# Mutating a minibinder against ribosome-binding factor A

The target was ribosome-binding factor A from Bryobacterales.

Target sequence: MDELRTRRVSETMREELSELIRFESSDPRLAEVDVTEVIVASDLRRADVLVSLPPGEAARQAALEGLEHARGYLKRQLAQRIDVHRMPELRFVPDSETSGAPLGRLLRRIRRGRPREDAPGKPE

Starting binder: GMSPEEILAIIHYRMKNIMKAEAKYYADIAHRSKDKEERREARAQWREADRLAHFYRMEYLAALRRIQ

Predicted starting complex, target first:
Amino acid sequence: MDELRTRRVSETMREELSELIRFESSDPRLAEVDVTEVIVASDLRRADVLVSLPPGEAARQAALEGLEHARGYLKRQLAQRIDVHRMPELRFVPDSETSGAPLGRLLRRIRRGRPREDAPGKPE
Amino acid sequence: GMSPEEILAIIHYRMKNIMKAEAKYYADIAHRSKDKEERREARAQWREADRLAHFYRMEYLAALRRIQ
């Protein structure tokens, strides 16, 4: 499958998975789960579903367990909503704060208004 | 002094969070409301806010990459 088609499938899967998790699941462990990105393999065998999880280790673990228990249901519901020749296996991946770390440093600099010469890139 | 790319990253990041808050607001209505039409309308509004939140997330990540 070409890159454009793979990207379109990924975007559609994100939207449909987001709606399924928000409105078509009664599992309270999923109440604060957000789907941030879907990355579909070009052969359609696997989709990495990046998820934002609630804070706290116990809540994160419960959310991951809820996602794993719902995986088959989500795959079946997704198959009814997306026209693909092969429905990929869903792999849930926590979306780490690493994607926000450079922005976090930028935002702290901006909130101060005037970065000091020795502040960027090192702790004081 | 912020660069234009730093300004864009901040604007899109804030817009993403505004849309996420709107999506949560409508999701709460869709879950709690006893009025079937209100639930349907709230879910439609949630869908639009969710799409915009994702759009702004992608834009802020793109702007952040240009800063790096």
């Amino acid at each position: 499958m070409d890159e454009l088609r793979t990207r379109r499938v990924s975007e559609t899967m994100r939207e449909e998975l987001s709606e399924l998790i928000r409105f078509e699941s009664s599992d309270p462990r999923l109440a604060e789960v957000d789907v941030t990105e879907v990355i579909v393999a070009s052969d359609l065998r696997r989709a990495d579903v990046l998820v934002s999880l609630p804070p706290g280790e116990a809540a994160r673990q419960a959310a991951l367990e809820g996602l794993e228990h719902a995986r088959g249901y989500l795959k079946r519901q997704l198959a009814q909503r997306i026209d693909v020749h092969r429905m990929p296996e869903l792999r849930f991946v926590p979306d780490s704060e690493t994607s926000g770390a450079p922005l976090g440093r930028l935002l702290r600099r901006i909130r101060r208004g005037r970065p000091r010469e020795d502040a960027p890139g090192k702790p004081e | 002094g912020m660069s234009p790319e730093e300004i864009l990253a901040i604007i899109h990041y804030r817009m993403k969070n505004i849309m996420k808050a709107e999506a949560k607001y409508y999701a709460d209505i869709a879950h709690r409301s006893k009025d079937k039409e209100e639930r349907r309308e709230a879910r439609a509004q949630w869908r639009e806010a969710d799409r915009l939140a994702h759009f702004y997330r992608m834009e802020y990540l793109a702007a952040l990459r240009r800063i790096q």

All structures and binding changes described here came from computation, not from laboratory measurement.

## 1. Positions 31 and 43

Mutating the binder from H to D at position 31 and R to Y at position 43 made predicted binding far weaker. In the parent sequence, here the starting binder, H31 lay against target R22 and F23 and hydrogen-bonded to the R22 backbone, while R43 formed salt bridges with target E19 and E24. The variant had no reliable placement, so the mutations' effects could not be separated.

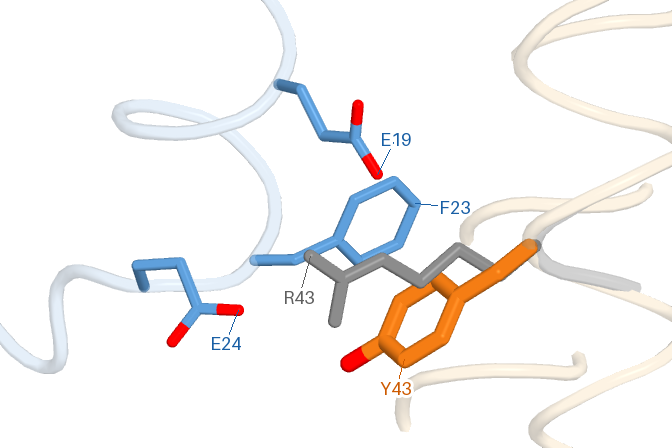
R to Y at position 43, overlaid on the parent's pose near E19, F23 and E24, with the old side chain gray, the new one orange and target residues blue. The close-ups each come from a single predicted structure, whose polar contacts are dashed; the description keeps to bonds found in a majority of the models.

## 2. Positions 43 and 57

With R to E at position 43 and R to H at position 57, computed binding went down sharply. Binder E43 still touched target F23 but brought a negative charge close to E19. On the same helix, R57 had paired with target E37 and D95, whereas H57 merely rested against T98. Both mutations removed a positive charge facing acidic residues, a likely cause of the decline.

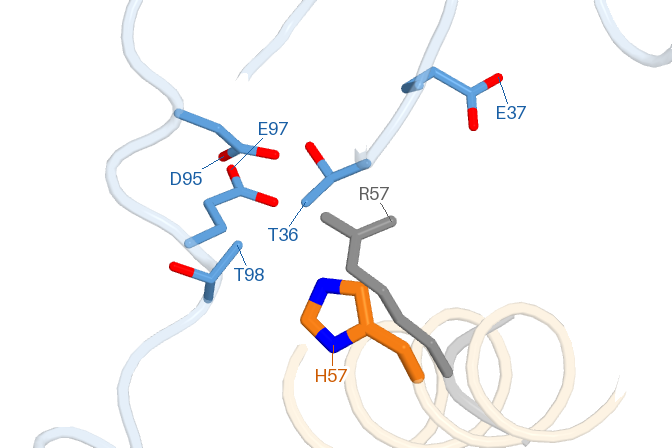
R to H at position 57, with target T36, E37, D95 and T98.

## 3. Positions 27 and 64

The variant with A to I at position 27 and L to A at position 64 underperformed in silico. Binder I27 kept alanine's contacts with target R22 and F23, but H31 no longer lay against either and W46 left R22, suggesting crowding. On the second helix, the smaller A64 touched target L103 instead of P102.

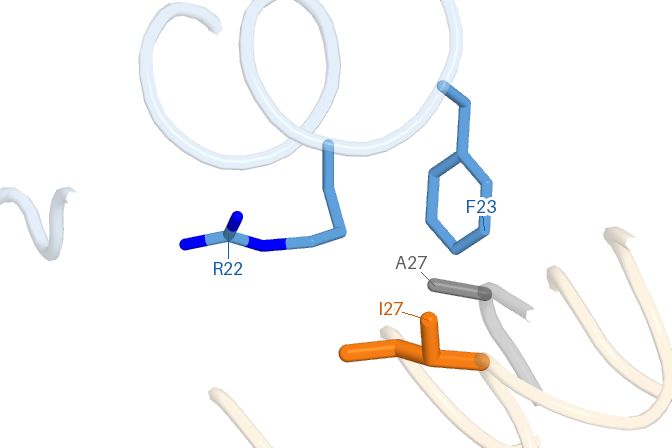
A to I at position 27, beside target R22 and F23.

## 4. Positions 46 and 51

The modelled interaction got much weaker with W to F at position 46 and R to D at position 51. The binder's broad W46 ring had covered target S18, E19, R22 and F23; phenylalanine reached only R22 and F23. D51 gained a salt bridge with target R14 but sat beside E15, arginine's former partner. Lost surface and charge repulsion may both have contributed.

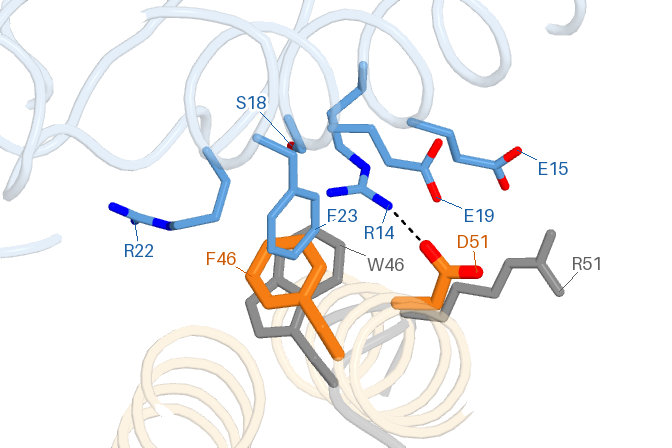
W to F at position 46 and R to D at position 51, with target R14, E15, S18, E19, R22 and F23.

## 5. Positions 6 and 43

Together, E to K at position 6 and R to H at position 43 were predicted to weaken binding. Binder K6 stayed against target L106 but lost glutamate's salt bridge with R109. H43 touched target F23 and hydrogen-bonded to E19, yet this shorter, mostly neutral side chain replaced neither of arginine's salt bridges.

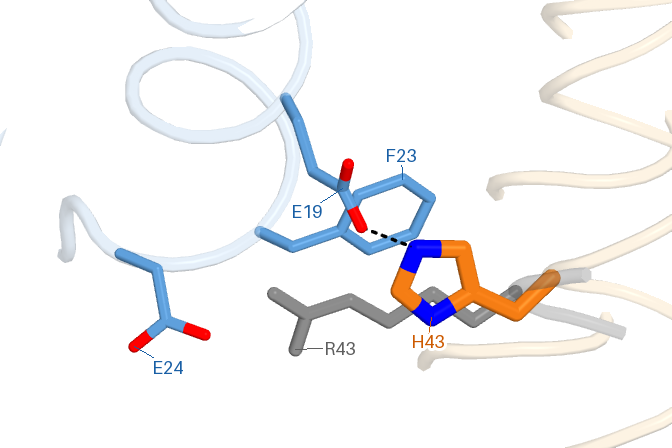
R to H at position 43, with target E19, F23 and E24.

## 6. Positions 43 and 60

Computed binding fell steeply for R to E at position 43 combined with Y to F at position 60. Binder Y60 had rested on target L103, but no dependable complex emerged to show what phenylalanine did there. Repulsion between E43 and target E19, suggested by variant 2, was a plausible contributor.

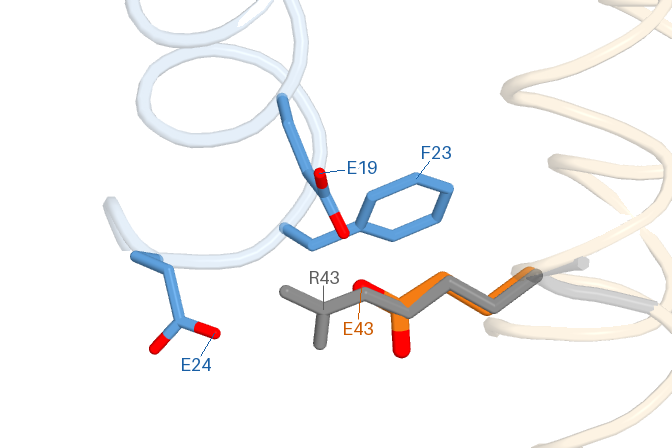
R to E at position 43, overlaid on the parent's pose near target E19, F23 and E24.

## 7. Positions 43 and 64

Predicted binding was far weaker with R to Y at position 43 and L to Q at position 64. Like histidine, binder Y43 touched target F23 and hydrogen-bonded to E19 without supplying a charge. The polar Q64 only grazed target P102, where leucine had made a nonpolar contact. The binder shifted, and its Y60 came away from target L103.

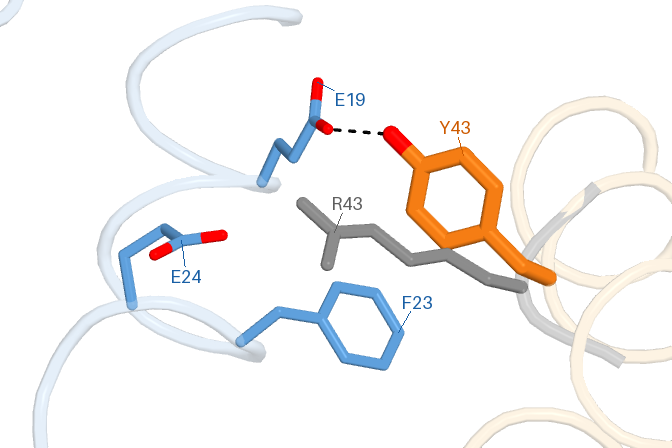
R to Y at position 43, with target E19, F23 and E24.

## 8. Positions 30 and 64

A to L at position 30, paired with L to I at position 64, underperformed badly in silico. Both new side chains kept their target partners, F23 and P102 respectively. However, binder H31 lost its hold on target R22 and F23, including the backbone hydrogen bond. As in variant 3, enlarging a nearby alanine may have displaced it.

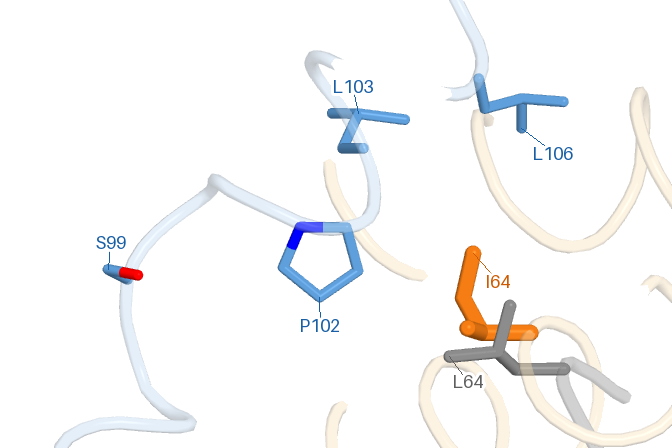
L to I at position 64, with target S99, P102, L103 and L106.

## 9. Positions 5 and 13

With E to D at position 5 and Y to F at position 13, computed binding went up. Binder position 5 had no lasting target contact in either form. F13 kept tyrosine's contact with target L103 and added G100, while binder K16 and R57 gained contacts with T98. Removing the hydroxyl may have let the ring settle closer, although neither mutation was tested alone. This variant became the parent sequence.

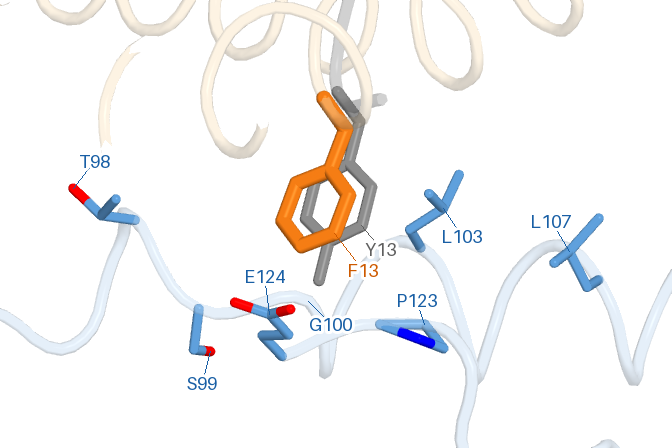
Y to F at position 13, with target T98, S99, G100 and L103.

## 10. Positions 13 and 60

The modelled interaction got weaker with F to I at position 13 and Y to N at position 60. Binder I13 left target G100 and scarcely reached L103. In the new parent, Y60 touched L103 and hydrogen-bonded to the target's S99 backbone; N60 made no consistent contact. The binder moved and lost contacts with T98, suggesting that one or both rings had helped seat it.

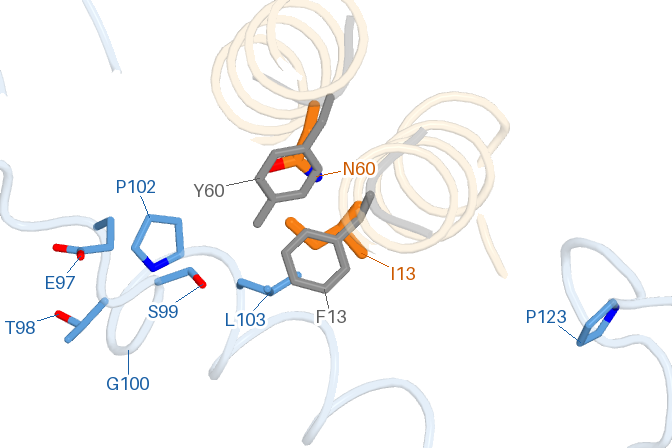
F to I at position 13 and Y to N at position 60, with target T98, S99, G100 and L103.

## 11. Positions 43 and 54

R to E at position 43 with H to F at position 54 was predicted to weaken binding greatly, and the complex could not be modelled with confidence. Binder H54 had lain against target R14 and hydrogen-bonded to E37, a bond phenylalanine's ring cannot make. Since every variant carrying E43 had fared very poorly, the cost of F54 remained unknown.

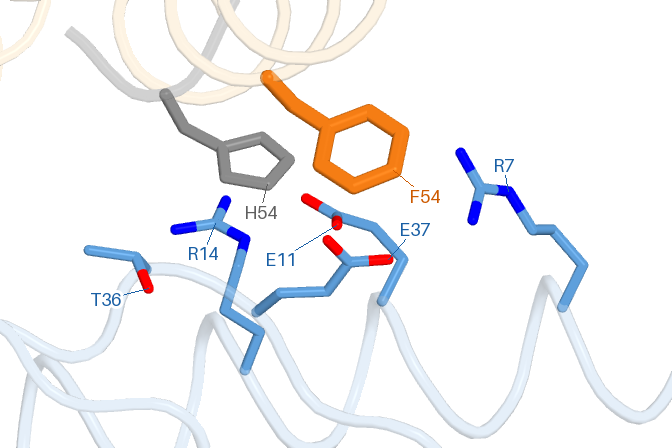
H to F at position 54, with target R14, T36 and E37.

## 12. Positions 17 and 57

Computed binding went down with N to R at position 17 and R to K at position 57. Neither residue at binder position 17 engaged the target steadily. K57 kept the salt bridge with target E37 and hydrogen-bonded to the T36 backbone, but lost D95 and T98. Arginine's forked tip probably spanned these partners better than lysine's single amino group. The salt bridge from binder K20 to target D34 also disappeared.

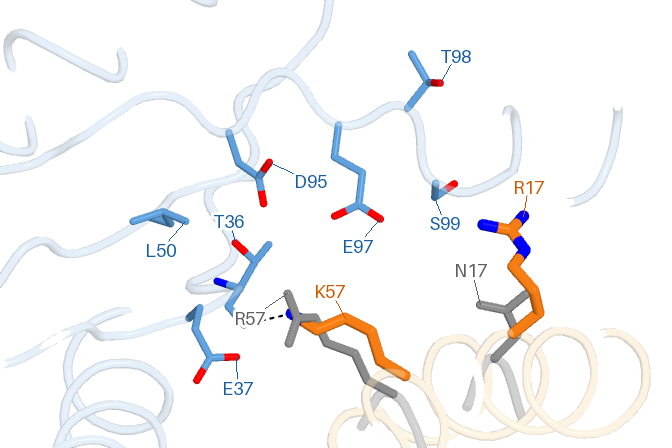
N to R at position 17 and R to K at position 57, with target T36, E37, D95 and T98.

## 13. Positions 31 and 58

H to W at position 31 and M to E at position 58 left predicted binding essentially unchanged. Binder W31 preserved the hydrogen bond to the target's R22 backbone and the contact with F23. E58 placed a negative charge near target E37, which methionine had only brushed. Either both were tolerated or their effects offset each other, and the parent sequence was kept.

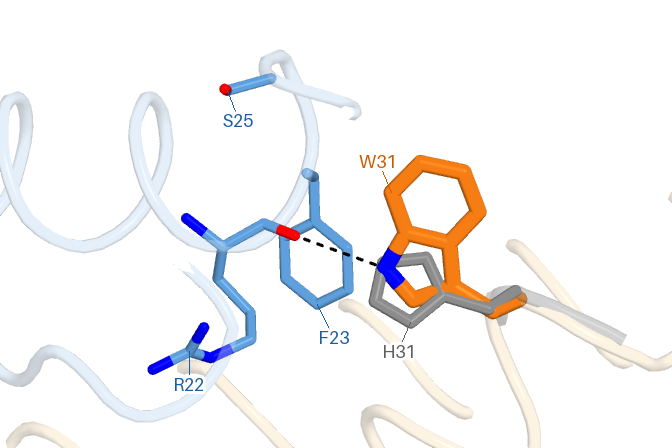
H to W at position 31, with target R22, F23 and S25.

## 14. Positions 27 and 46

The modelled interaction got far weaker with A to D at position 27 and W to G at position 46, and no trustworthy pose was found. Both binder residues had rested against target R22 and F23. Aspartate put a charge into a snug spot, while glycine removed the large ring and may have loosened the second helix.

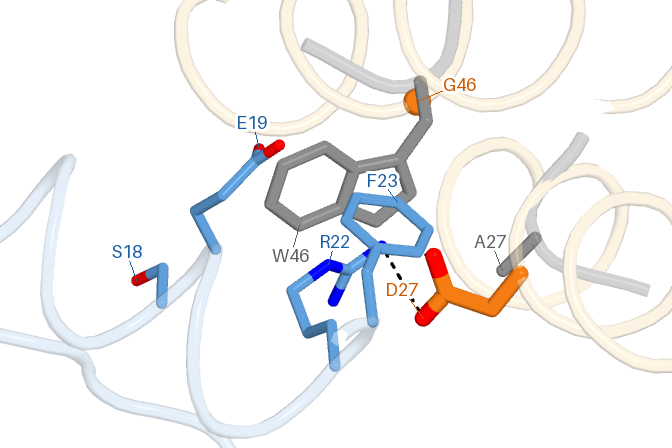
A to D at position 27 and W to G at position 46, with target S18, E19, R22 and F23.

## 15. Positions 13 and 46

The variant with F to Y at position 13 and W to Y at position 46 performed about as well as the parent sequence in silico, and was not adopted. Binder Y13 touched both target G100 and L103, casting doubt on the hydroxyl explanation for variant 9. Y46 covered only target R22 and F23, as F46 had, so the smaller footprint alone seemed unlikely to explain variant 4.

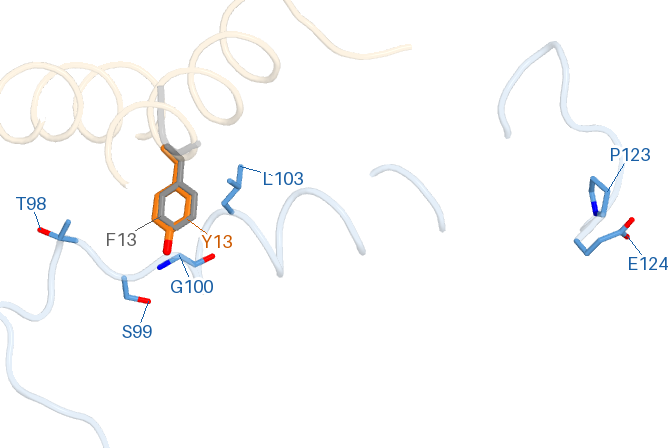
F to Y at position 13, with target T98, S99, G100 and L103.

## 16. Positions 50 and 60

Predicted binding was weaker with D to W at position 50 and Y to N at position 60. Binder W50 traded a salt bridge with target R14 for a hydrogen bond to S18 and contact with D34. N60 lost the bond to the target's S99 backbone and hardly met L103. The binder shifted, as in variant 10, hinting that Y60 helped position it.

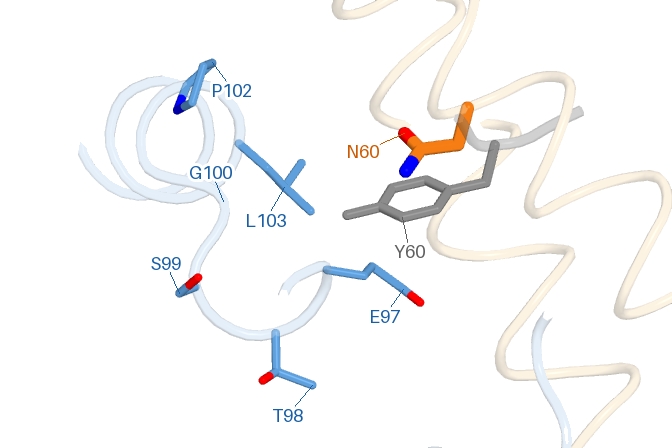
Y to N at position 60, with target S99, G100, P102 and L103.

## 17. Positions 20 and 50

K to R at position 20 and D to K at position 50 were together predicted to strengthen binding. Binder R20 kept the salt bridge with target D34 and added a hydrogen bond to S52. K50 gave up target R14 to pair with D34 and hydrogen-bond to the V35 backbone, while binder H54 gained a hydrogen bond to R14. Approaching D34 with positive charges from both helices plausibly helped, though the mutations' shares were unresolved. Both were kept.

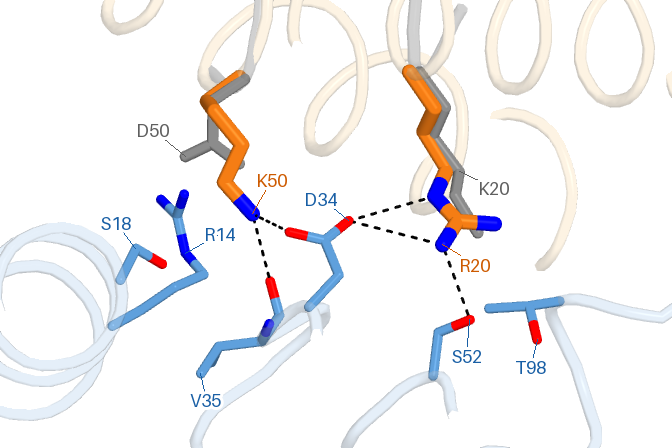
K to R at position 20 and D to K at position 50, with target R14, D34, V35 and S52.

## What the predictions favored

Variant 17 was the best design overall, with a confidently modelled interface and stronger predicted binding than the starting binder. It carried the mutations to D5, F13, R20 and K50.

Final binder: GMSPDEILAIIHFRMKNIMRAEAKYYADIAHRSKDKEERREARAQWREAKRLAHFYRMEYLAALRRIQ

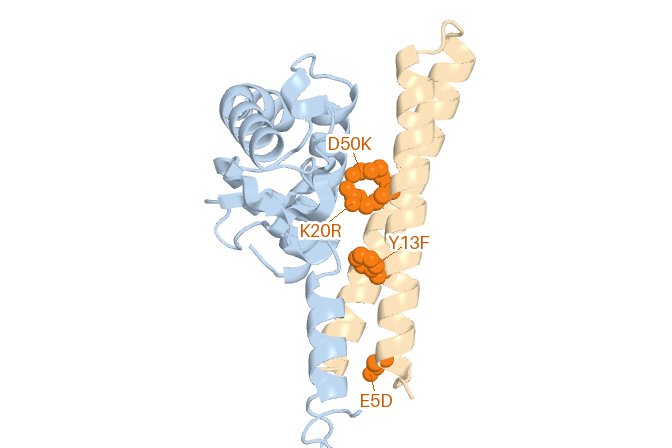
The final complex, with the target pale blue, the binder pale orange and side chains that differ from the start as orange spheres.

Because mutations came in pairs, preferences at single positions remained inferences. The predictions favored positive binder side chains facing the target's acidic residues: R43 at E19 and E24, R57 at E37 and D95, and R20 and K50 at D34. Every variant that replaced R43 or R57 had weaker computed binding.

Around target R22 and F23, they favored a large aromatic at binder position 46 (W or Y), a hydrogen-bonding ring at 31 (H or W), and small alanines at 27 and 30. Along the target stretch from S99 to L103, they favored F or Y at binder position 13 and Y at 60. Binder H54 linked target R14 and E37 in the final model.

The changes to avoid were acidic side chains facing target E15 or E19, added bulk at binder positions 27 and 30, and loss of the aromatic rings at 13, 46 and 60.